# Shaping a minibinder against a DUF2190 protein

The starting design is a helical minibinder of 68 residues that rests its first and fourth helices on a DUF2190 domain-containing protein from Eubacteriales. Nothing here comes from an assay: structures and binding effects alike are computed.

Target: MAITKITPVKMADVNEISAAVAFTAATAAADGFSIPMQEQDAKTVLLFQNTDTAAAHSAVVKKGNGIQGVVDLATGDIAASAIVAMTLDSGAFKNVTGENKGCAVVVPDDVKLKAAVVVLP

Starting binder: SVEEKVEIKLQFFRHVTGSEEKYQKIRRMARESSMEELKEYINSLNLSEEMKGISIAFLPLIKKIMNQ

Predicted structure:
């Protein structure tokens, strides 16, 4: 029941120190992550860290509930110990109503697949 | 445009390195060098291992956009 809300790390502007990027685990895999999509899509980078040293893991980006939300997006396998990055089309994946309004929902196959979000200037 | 999307992602490196010189080198290398050479350069920088990993994760994303 407890979706993990990811707080984006905004990259610092000139002459400022950026906050550290920390990867967060979901409470349980099925509960997933809530990814804020309040900035321009091109500036929002979703990161996964697979903390499993032996097995690949994957995530599903759930279709949004707007008009363009038609099909879920599977990431495919993310290799053991890898960090990967992706961007999302808010039309297809951002929720426009409900509990997750303004966010995309991402469900990992295991809690060892952690997430972070970086917002570029 | 494709070029704008690439440049937005490259801006990450200006902030991560804190150095216009290093950013311009990465920007040039993204277009002119192999991704392996760029990965080697990023690994040579004085960054934490976590930030090196994140930086390297950006490279396939940039390459994918450049090939659109």
């Amino acid at each position: 029941m407890a979706i993990t809300k990811i707080t984006p790390v905004k990259m610092a502007d000139v002459n400022e120190i950026s906050a550290a990027v920390a990867f967060t685990a979901a409470t349980a895999a099925a509960d997933g992550f809530s990814i804020p999509m309040q900035e321009q899509d091109a500036k929002t980078v979703l990161l996964f860290q697979n903390t499993d040293t032996a097995a690949a893991h994957s995530a599903v980006v759930k279709k949004g509930n707007g008009i363009q939300g038609v099909v879920d997006l599977a990431t495919g396998d993310i290799a053991a110990s890898a960090i990967v990055a992706m961007t999302l089309d808010s039309g297809a994946f951002k929720n426009v109503t409900g509990e997750n309004k303004g966010c995309a929902v991402v469900v990992p196959d295991d809690v060892k697949l952690k997430a972070a979000v970086v917002v570029l200037p | 445009s494709v070029e704008e999307k690439v440049e937005i992602k490259l801006q990450f490196f200006r902030h991560v390195t804190g150095s216009e010189e290093k950013y311009q080198k990465i920007r040039r290398m993204a277009r002119e060098s192999s991704m392996e050479e760029l990965k080697e350069y990023i690994n040579s920088l004085n960054l934490s291992e976590e930030m090196k990993g994140i930086s390297i994760a950006f490279l396939p994303l940039i390459k994918k956009i450049m090939n659109q």

On binder helix 1, Ile8, Lys9 and Phe12 gather around target Leu120, while His15 hydrogen-bonds to the backbone of target Ala12. Helix 4 lays Ile54, Ala57, Phe58 and Leu61 across a largely hydrophobic surface that includes the target's strand residues Val45, Leu47 and Ile83.

Each design is compared with the reference, the best sequence so far. Residues belong to the binder unless identified as the target's.

## The two contact helices

Is p.Lys9Ser/p.Phe12Ile worth making?

Result: Probably not; binding is predicted to fall sharply. Lys9 hydrogen-bonds to the backbone of target Ala42, and Phe12 lies against target Met11 and Leu120. The variant cannot be placed reliably. Shorter side chains may fail to reach these partners, though either mutation could be responsible.

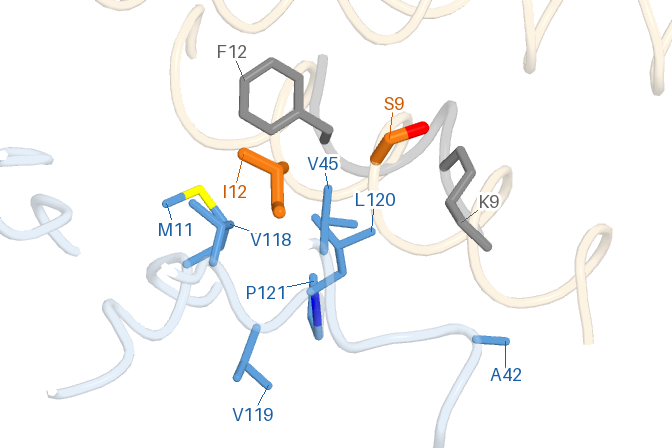
p.Lys9Ser/p.Phe12Ile overlaid on the reference pose near target Met11, Ala42 and Leu120, with old side chains gray, new ones orange and target residues blue. These views use one predicted model apiece and draw its polar contacts as dashes; the text follows the consensus of the predictions, so the two can differ.

Is the p.Leu61Thr variant going to bind worse?

Result: Yes, far worse, the model predicts. Leu61 touches target Val45 and Thr87, and with threonine no dependable pose emerges. A shorter, more polar side chain probably covers this patch poorly.

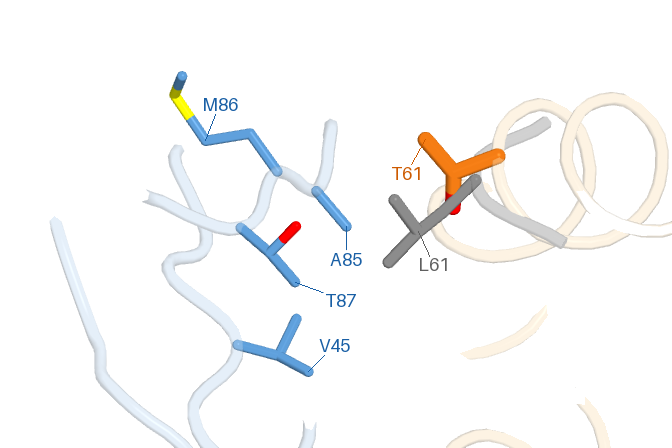
p.Leu61Thr on the reference pose, beside target Val45 and Thr87.

Does p.Ala30Val/p.Gly53Gln reduce binding?

Result: No, it increases predicted binding, and both mutations enter the reference. Position 30, on helix 2, has no lasting target contact before or after. Gly53 only grazes target Ile83, whereas glutamine rests against it. That added surface is a plausible explanation, but neither mutation is tested alone.

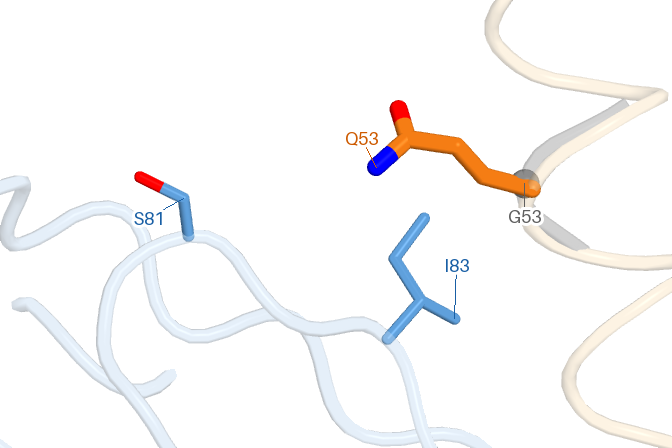
p.Gly53Gln with target Ser81 and Ile83.

Does p.His15Lys damage binding?

Result: It doesn't; modelled binding improves greatly, and Lys15 is carried forward. Histidine makes its hydrogen bond to the backbone of target Ala12. Lysine keeps that link and also bonds to the backbone of target Met11 and Val14. Its flexible chain likely brings the charged amino group within reach of carbonyl oxygens that a rigid ring cannot serve together.

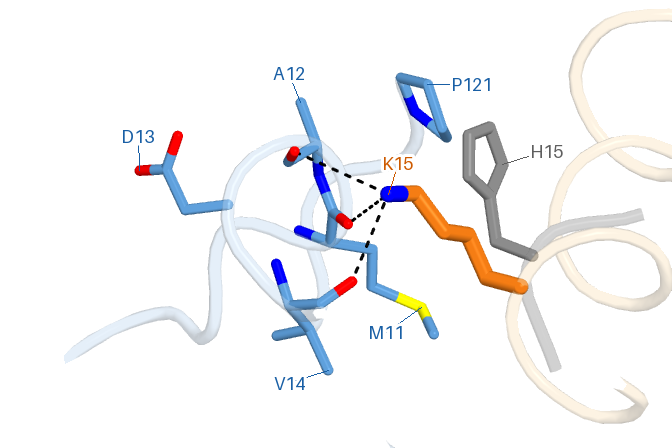
p.His15Lys with target Met11, Ala12 and Val14.

## Along the target's strands and neighboring loops

Does p.Lys9Leu/p.Ile54Val improve or worsen binding?

Result: It is predicted to worsen it substantially. Ile54 nestles among target Val21, Phe23, Leu47 and Ile83, where valine would fill less space, and leucine lacks the amino group Lys9 can offer target Ala42. Either loss might matter, but the variant's placement is uncertain.

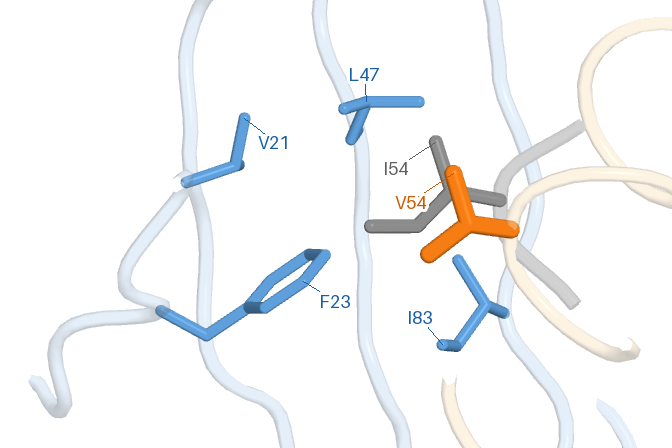
p.Ile54Val among target Val21, Phe23, Leu47 and Ile83.

Does p.Leu61Met make the association less stable?

Result: No, computed stability is about the same, and the reference keeps leucine. Leu61 now contacts target Val45, Ala85, Met86 and Thr87; methionine retains all but the last. Unlike threonine, it seems long and greasy enough to do the same job.

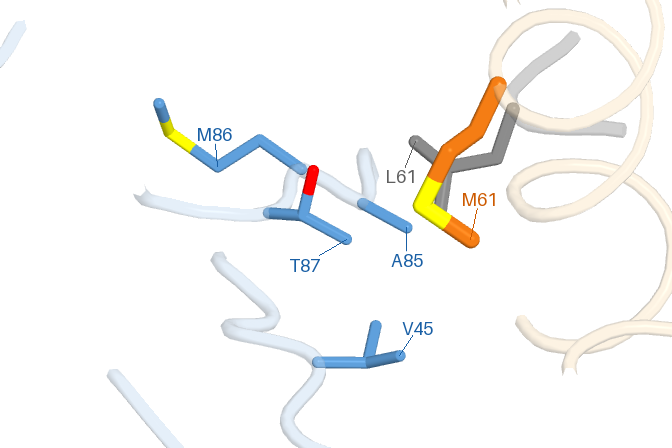
p.Leu61Met against target Val45, Ala85, Met86 and Thr87.

Would p.Val16Leu/p.Phe58Tyr be worthwhile?

Result: Probably not; a large drop in binding is expected. Val16 touches target Ile17, while Phe58 sits on target Val45 and Leu120. No convincing complex emerges for the variant. Tyrosine's hydroxyl could be costly to bury among nonpolar groups, or the larger leucine could crowd the target's loop.

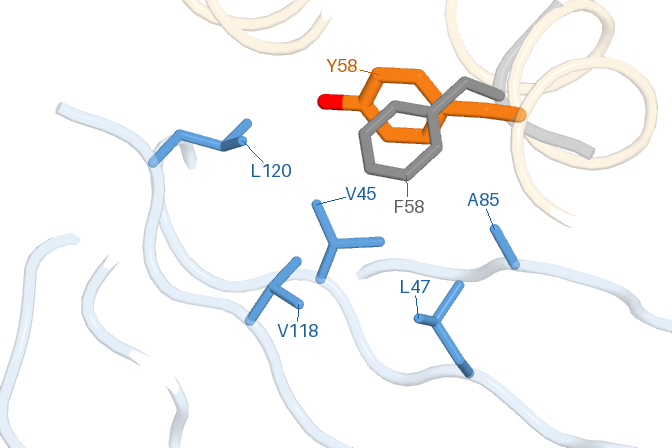
p.Phe58Tyr on the reference pose, near target Val45, Leu47 and Leu120.

Will p.Glu50Gln/p.Gln53Tyr bind the target worse?

Result: Yes, much worse by prediction. Glu50 leans on target Phe23 and hydrogen-bonds to target Gln49, and Gln53 now bonds to the backbone of target Ser81. Removing a charge and adding a bulky ring may disturb this polar edge, although there is no trustworthy pose to confirm it.

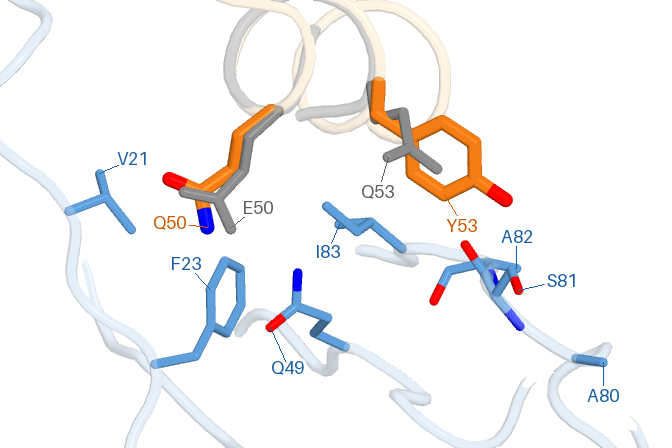
p.Glu50Gln/p.Gln53Tyr on the reference pose, near target Phe23, Gln49 and Ser81.

Does p.Phe12Ile/p.Leu61Ser reduce binding?

Result: Yes, it reduces predicted binding severely. Phe12 normally spans target Met11 and Leu120, and Leu61 covers the patch around target Val45. The model finds no secure arrangement for this design. Serine could share threonine's apparent shortcomings at 61, but its effect is mixed with the loss of the ring at 12.

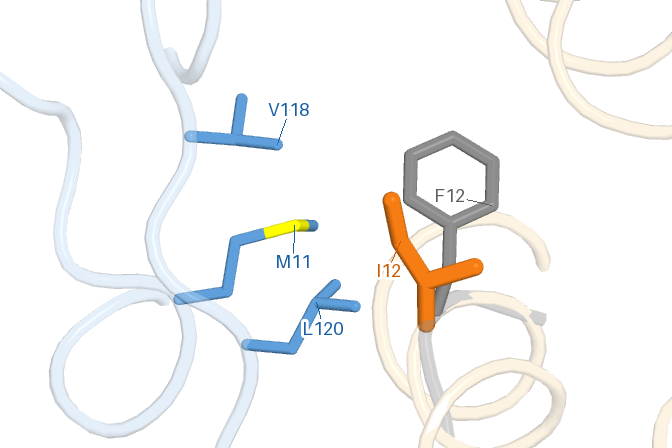
p.Phe12Ile on the reference pose, beside target Met11, Val118 and Leu120.

Is p.Ile8Val/p.Leu61Phe damaging to binding?

Result: It is; modelled binding suffers badly. Ile8 meets target Ala42, Lys43 and Leu120, while Leu61 lies against the target's strands. The new contacts cannot be read reliably. Valine trims one side chain, and phenylalanine may be too broad and rigid for a space that accepts leucine or methionine.

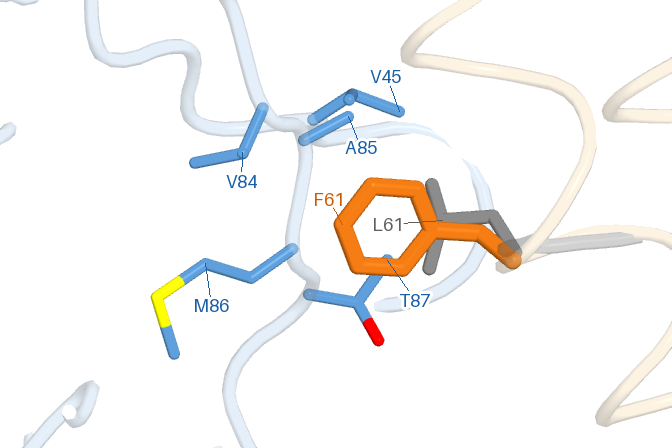
p.Leu61Phe on the reference pose, near target Val45, Ala85 and Met86.

## Outer positions and the helix 1 patch

Does p.Arg31Tyr/p.Pro60Glu help or hurt binding?

Result: It helps, according to the model, and both mutations join the reference. Neither position holds a steady target contact before or after. Elsewhere, Lys9 regains contact with target Leu120, and Phe58 adds target Leu47 and Val118. Proline disrupts helical hydrogen bonding, so replacing it might help helix 4 settle, but the contacts do not establish which mutation matters.

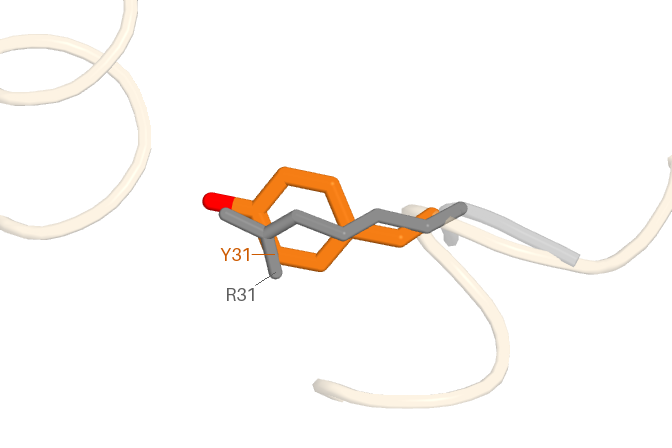
p.Arg31Tyr, with no target residue close enough to draw.

Does p.Phe12Glu/p.Met51His destabilize the association?

Result: Yes, it is predicted to become far less stable. Phe12 contacts target Met11 and Leu120, and Met51 contacts target Ile17. The variant has no well-defined pose. All these partners are hydrophobic, so they probably offer little compensation for stripping water from glutamate or histidine.

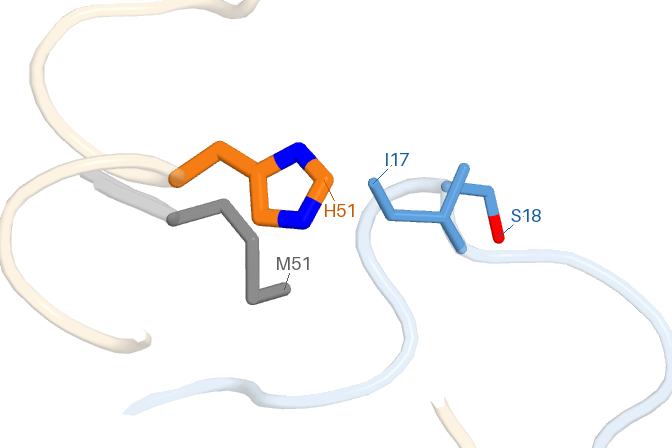
p.Met51His on the reference pose, beside target Ile17 and Ser18.

Is there anything to gain from p.Lys9Tyr/p.Gln11Met?

Result: Probably not; predicted binding falls steeply. Tyr9 keeps the hydrogen bond to target Ala42 and adds packing against target Ala42 and Thr87. Methionine at 11 touches target Pro121, as glutamine does. However, Met51 loses target Ile17 and Leu61 loses target Met86. Helix 4 may sit less well, though these modest changes do not fully explain the drop.

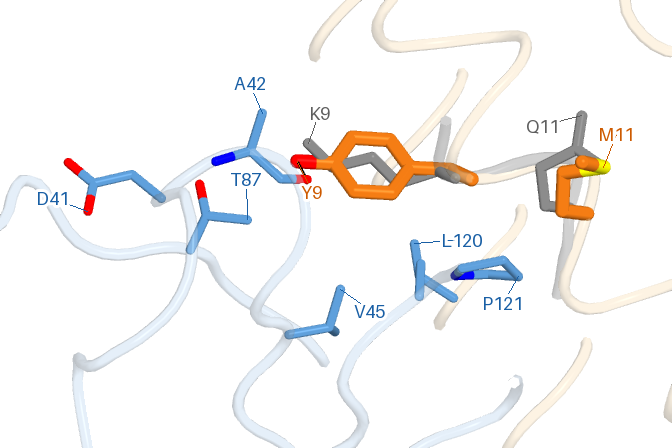
p.Lys9Tyr/p.Gln11Met with target Ala42, Thr87, Leu120 and Pro121.

Is p.Lys15His/p.Leu61Gln going to bind worse?

Result: Yes, it is expected to bind far worse. In this reference, Lys15 bonds to the backbone of target Met11 and Val14, and Leu61 rests on target Val45, Ala85 and Met86. The variant cannot be positioned with confidence. It undoes a favorable mutation and brings an amide to a nonpolar patch, so both changes may contribute.

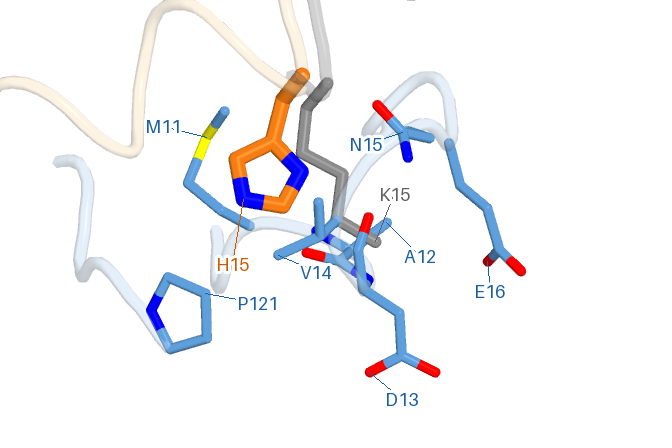
p.Lys15His with target Met11, Ala12 and Val14.

Does p.Lys9Tyr/p.Phe12Leu weaken binding?

Result: Yes, computed binding weakens greatly. Tyr9 retains the bond to target Ala42 but trades target Val45 for Thr87. Leu12 keeps target Met11 but exchanges target Leu120 for Ile17. Ile8, Gln11 and Ile54 also lose target Ala42, Pro121 and Leu47, respectively, suggesting a poorer fit across both helices.

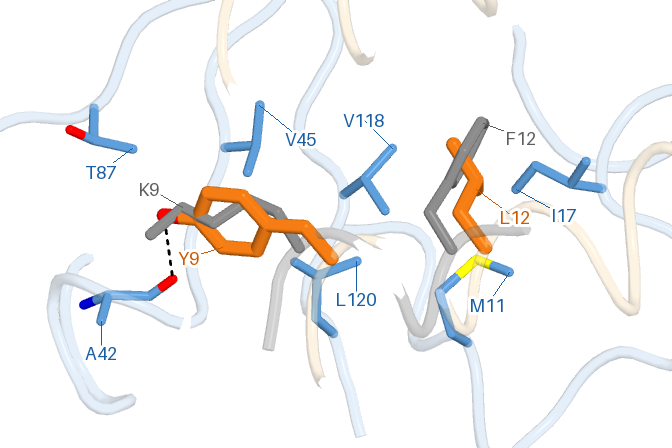
p.Lys9Tyr/p.Phe12Leu with target Met11, Ile17, Ala42 and Leu120.

Does p.Ile8Val alone damage binding?

Result: It doesn't; predicted binding holds about steady, and Ile8 stays in the reference. Valine keeps target Lys43 and Leu120 while giving up target Ala42, and Met51 loses target Ile17. Those lost contacts appear dispensable here. This also points to Phe61 as the likelier problem in p.Ile8Val/p.Leu61Phe, although the reference has since changed.

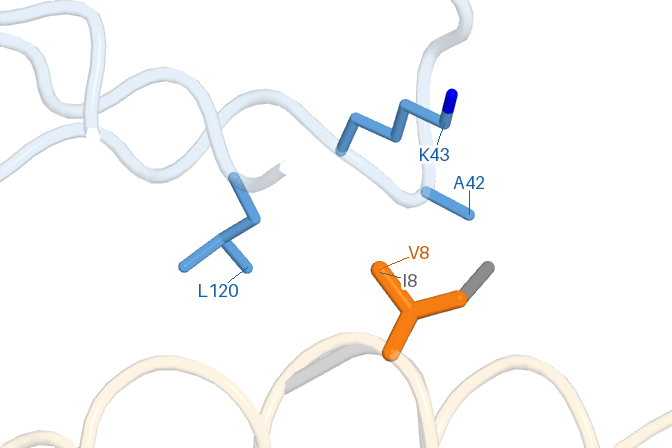
p.Ile8Val with target Ala42, Lys43 and Leu120.

## The hydrophobic face of helix 4

Does p.Phe58Tyr/p.Leu61Trp improve or worsen binding?

Result: It worsens predicted binding considerably. Phe58 now lies among target Val45, Leu47, Val118 and Leu120, with Leu61 alongside. No reliable pose is found for the variant. A buried hydroxyl, an oversized tryptophan ring or both could keep the surfaces from meeting.

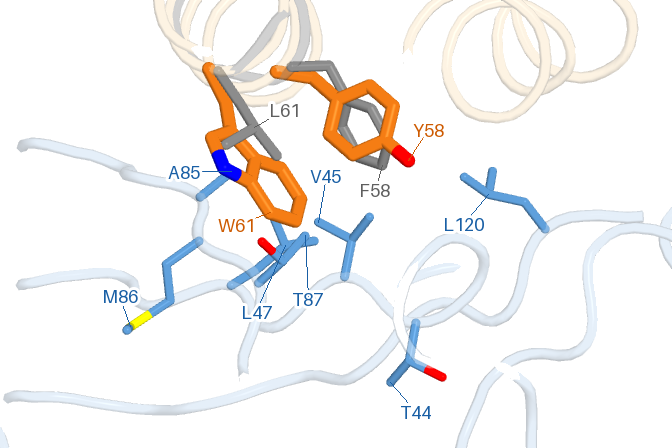
p.Phe58Tyr/p.Leu61Trp on the reference pose, near target Val45, Leu47, Met86 and Leu120.

Does p.Phe58Asn make the complex less stable?

Result: Yes, much less stable in the model. A small polar amide replaces the ring that fills the hydrophobic patch around target Val45 and Leu120, and the binder's position becomes uncertain. This single mutation ties the loss to position 58, most likely through missing nonpolar packing.

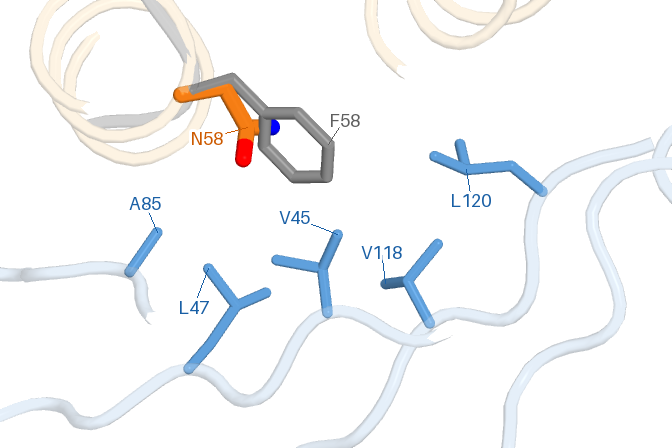
p.Phe58Asn on the reference pose, among target Val45, Leu47, Val118 and Leu120.

Is p.Lys9Phe/p.Ile54Val worth adopting?

Result: Probably not; a major loss of binding is predicted. Phe9 touches target Val45, Thr87 and Leu120 but lacks lysine's hydrogen bond to target Ala42. Val54 no longer reaches target Val21. Ile8 and Met51 also lose contacts, but the same losses are tolerated with p.Ile8Val, so the changes at 9 and 54 are the likelier causes.

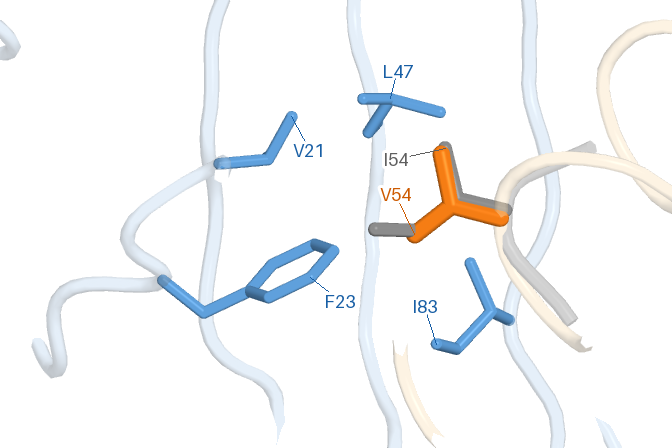
p.Ile54Val with target Val21, Phe23, Leu47 and Ile83.

## The whole interface

The best design carries p.His15Lys/p.Ala30Val/p.Arg31Tyr/p.Gly53Gln/p.Pro60Glu. Its interface is confidently modelled, and it is predicted to bind far better than the start.

Final binder: SVEEKVEIKLQFFRKVTGSEEKYQKIRRMVYESSMEELKEYINSLNLSEEMKQISIAFLELIKKIMNQ

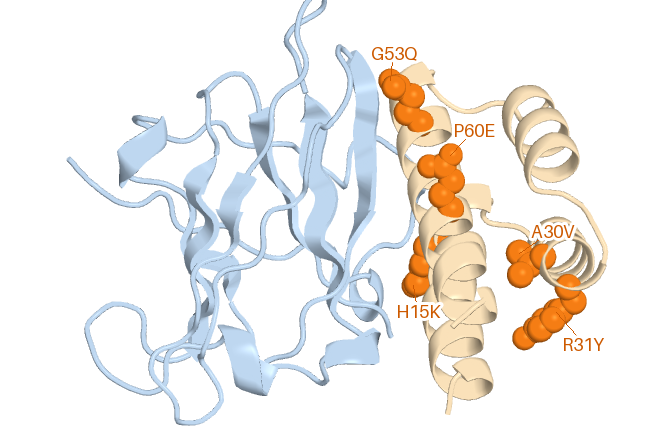
The final complex, with the target pale blue, the binder pale orange and side chains that differ from the start as orange spheres.

The predictions favor a closely fitted hydrophobic center with hydrogen bonds at its edges. Single mutations give the clearest guidance. Position 15 prefers lysine to histidine, apparently to reach the backbone around target Met11 and Val14. Position 58 favors phenylalanine's nonpolar ring over a small amide, and position 61 suits leucine or methionine but not threonine. Position 8 accepts isoleucine or valine.

Evidence from paired mutations is less direct. It supports keeping Phe12 against target Met11 and Leu120, Ile54 in the patch around target Phe23, and Lys9 at the backbone of target Ala42. It also favors polar Glu50 and Gln53 beside target Gln49 and Ser81, and possibly a helix 4 free of proline.

The changes to avoid, on these predictions, are those that make the center smaller or more polar. Extra bulk offers no easy gain either: every design with a ring at 9 or 61, or tyrosine at 53 or 58, fares much worse, though always alongside another mutation.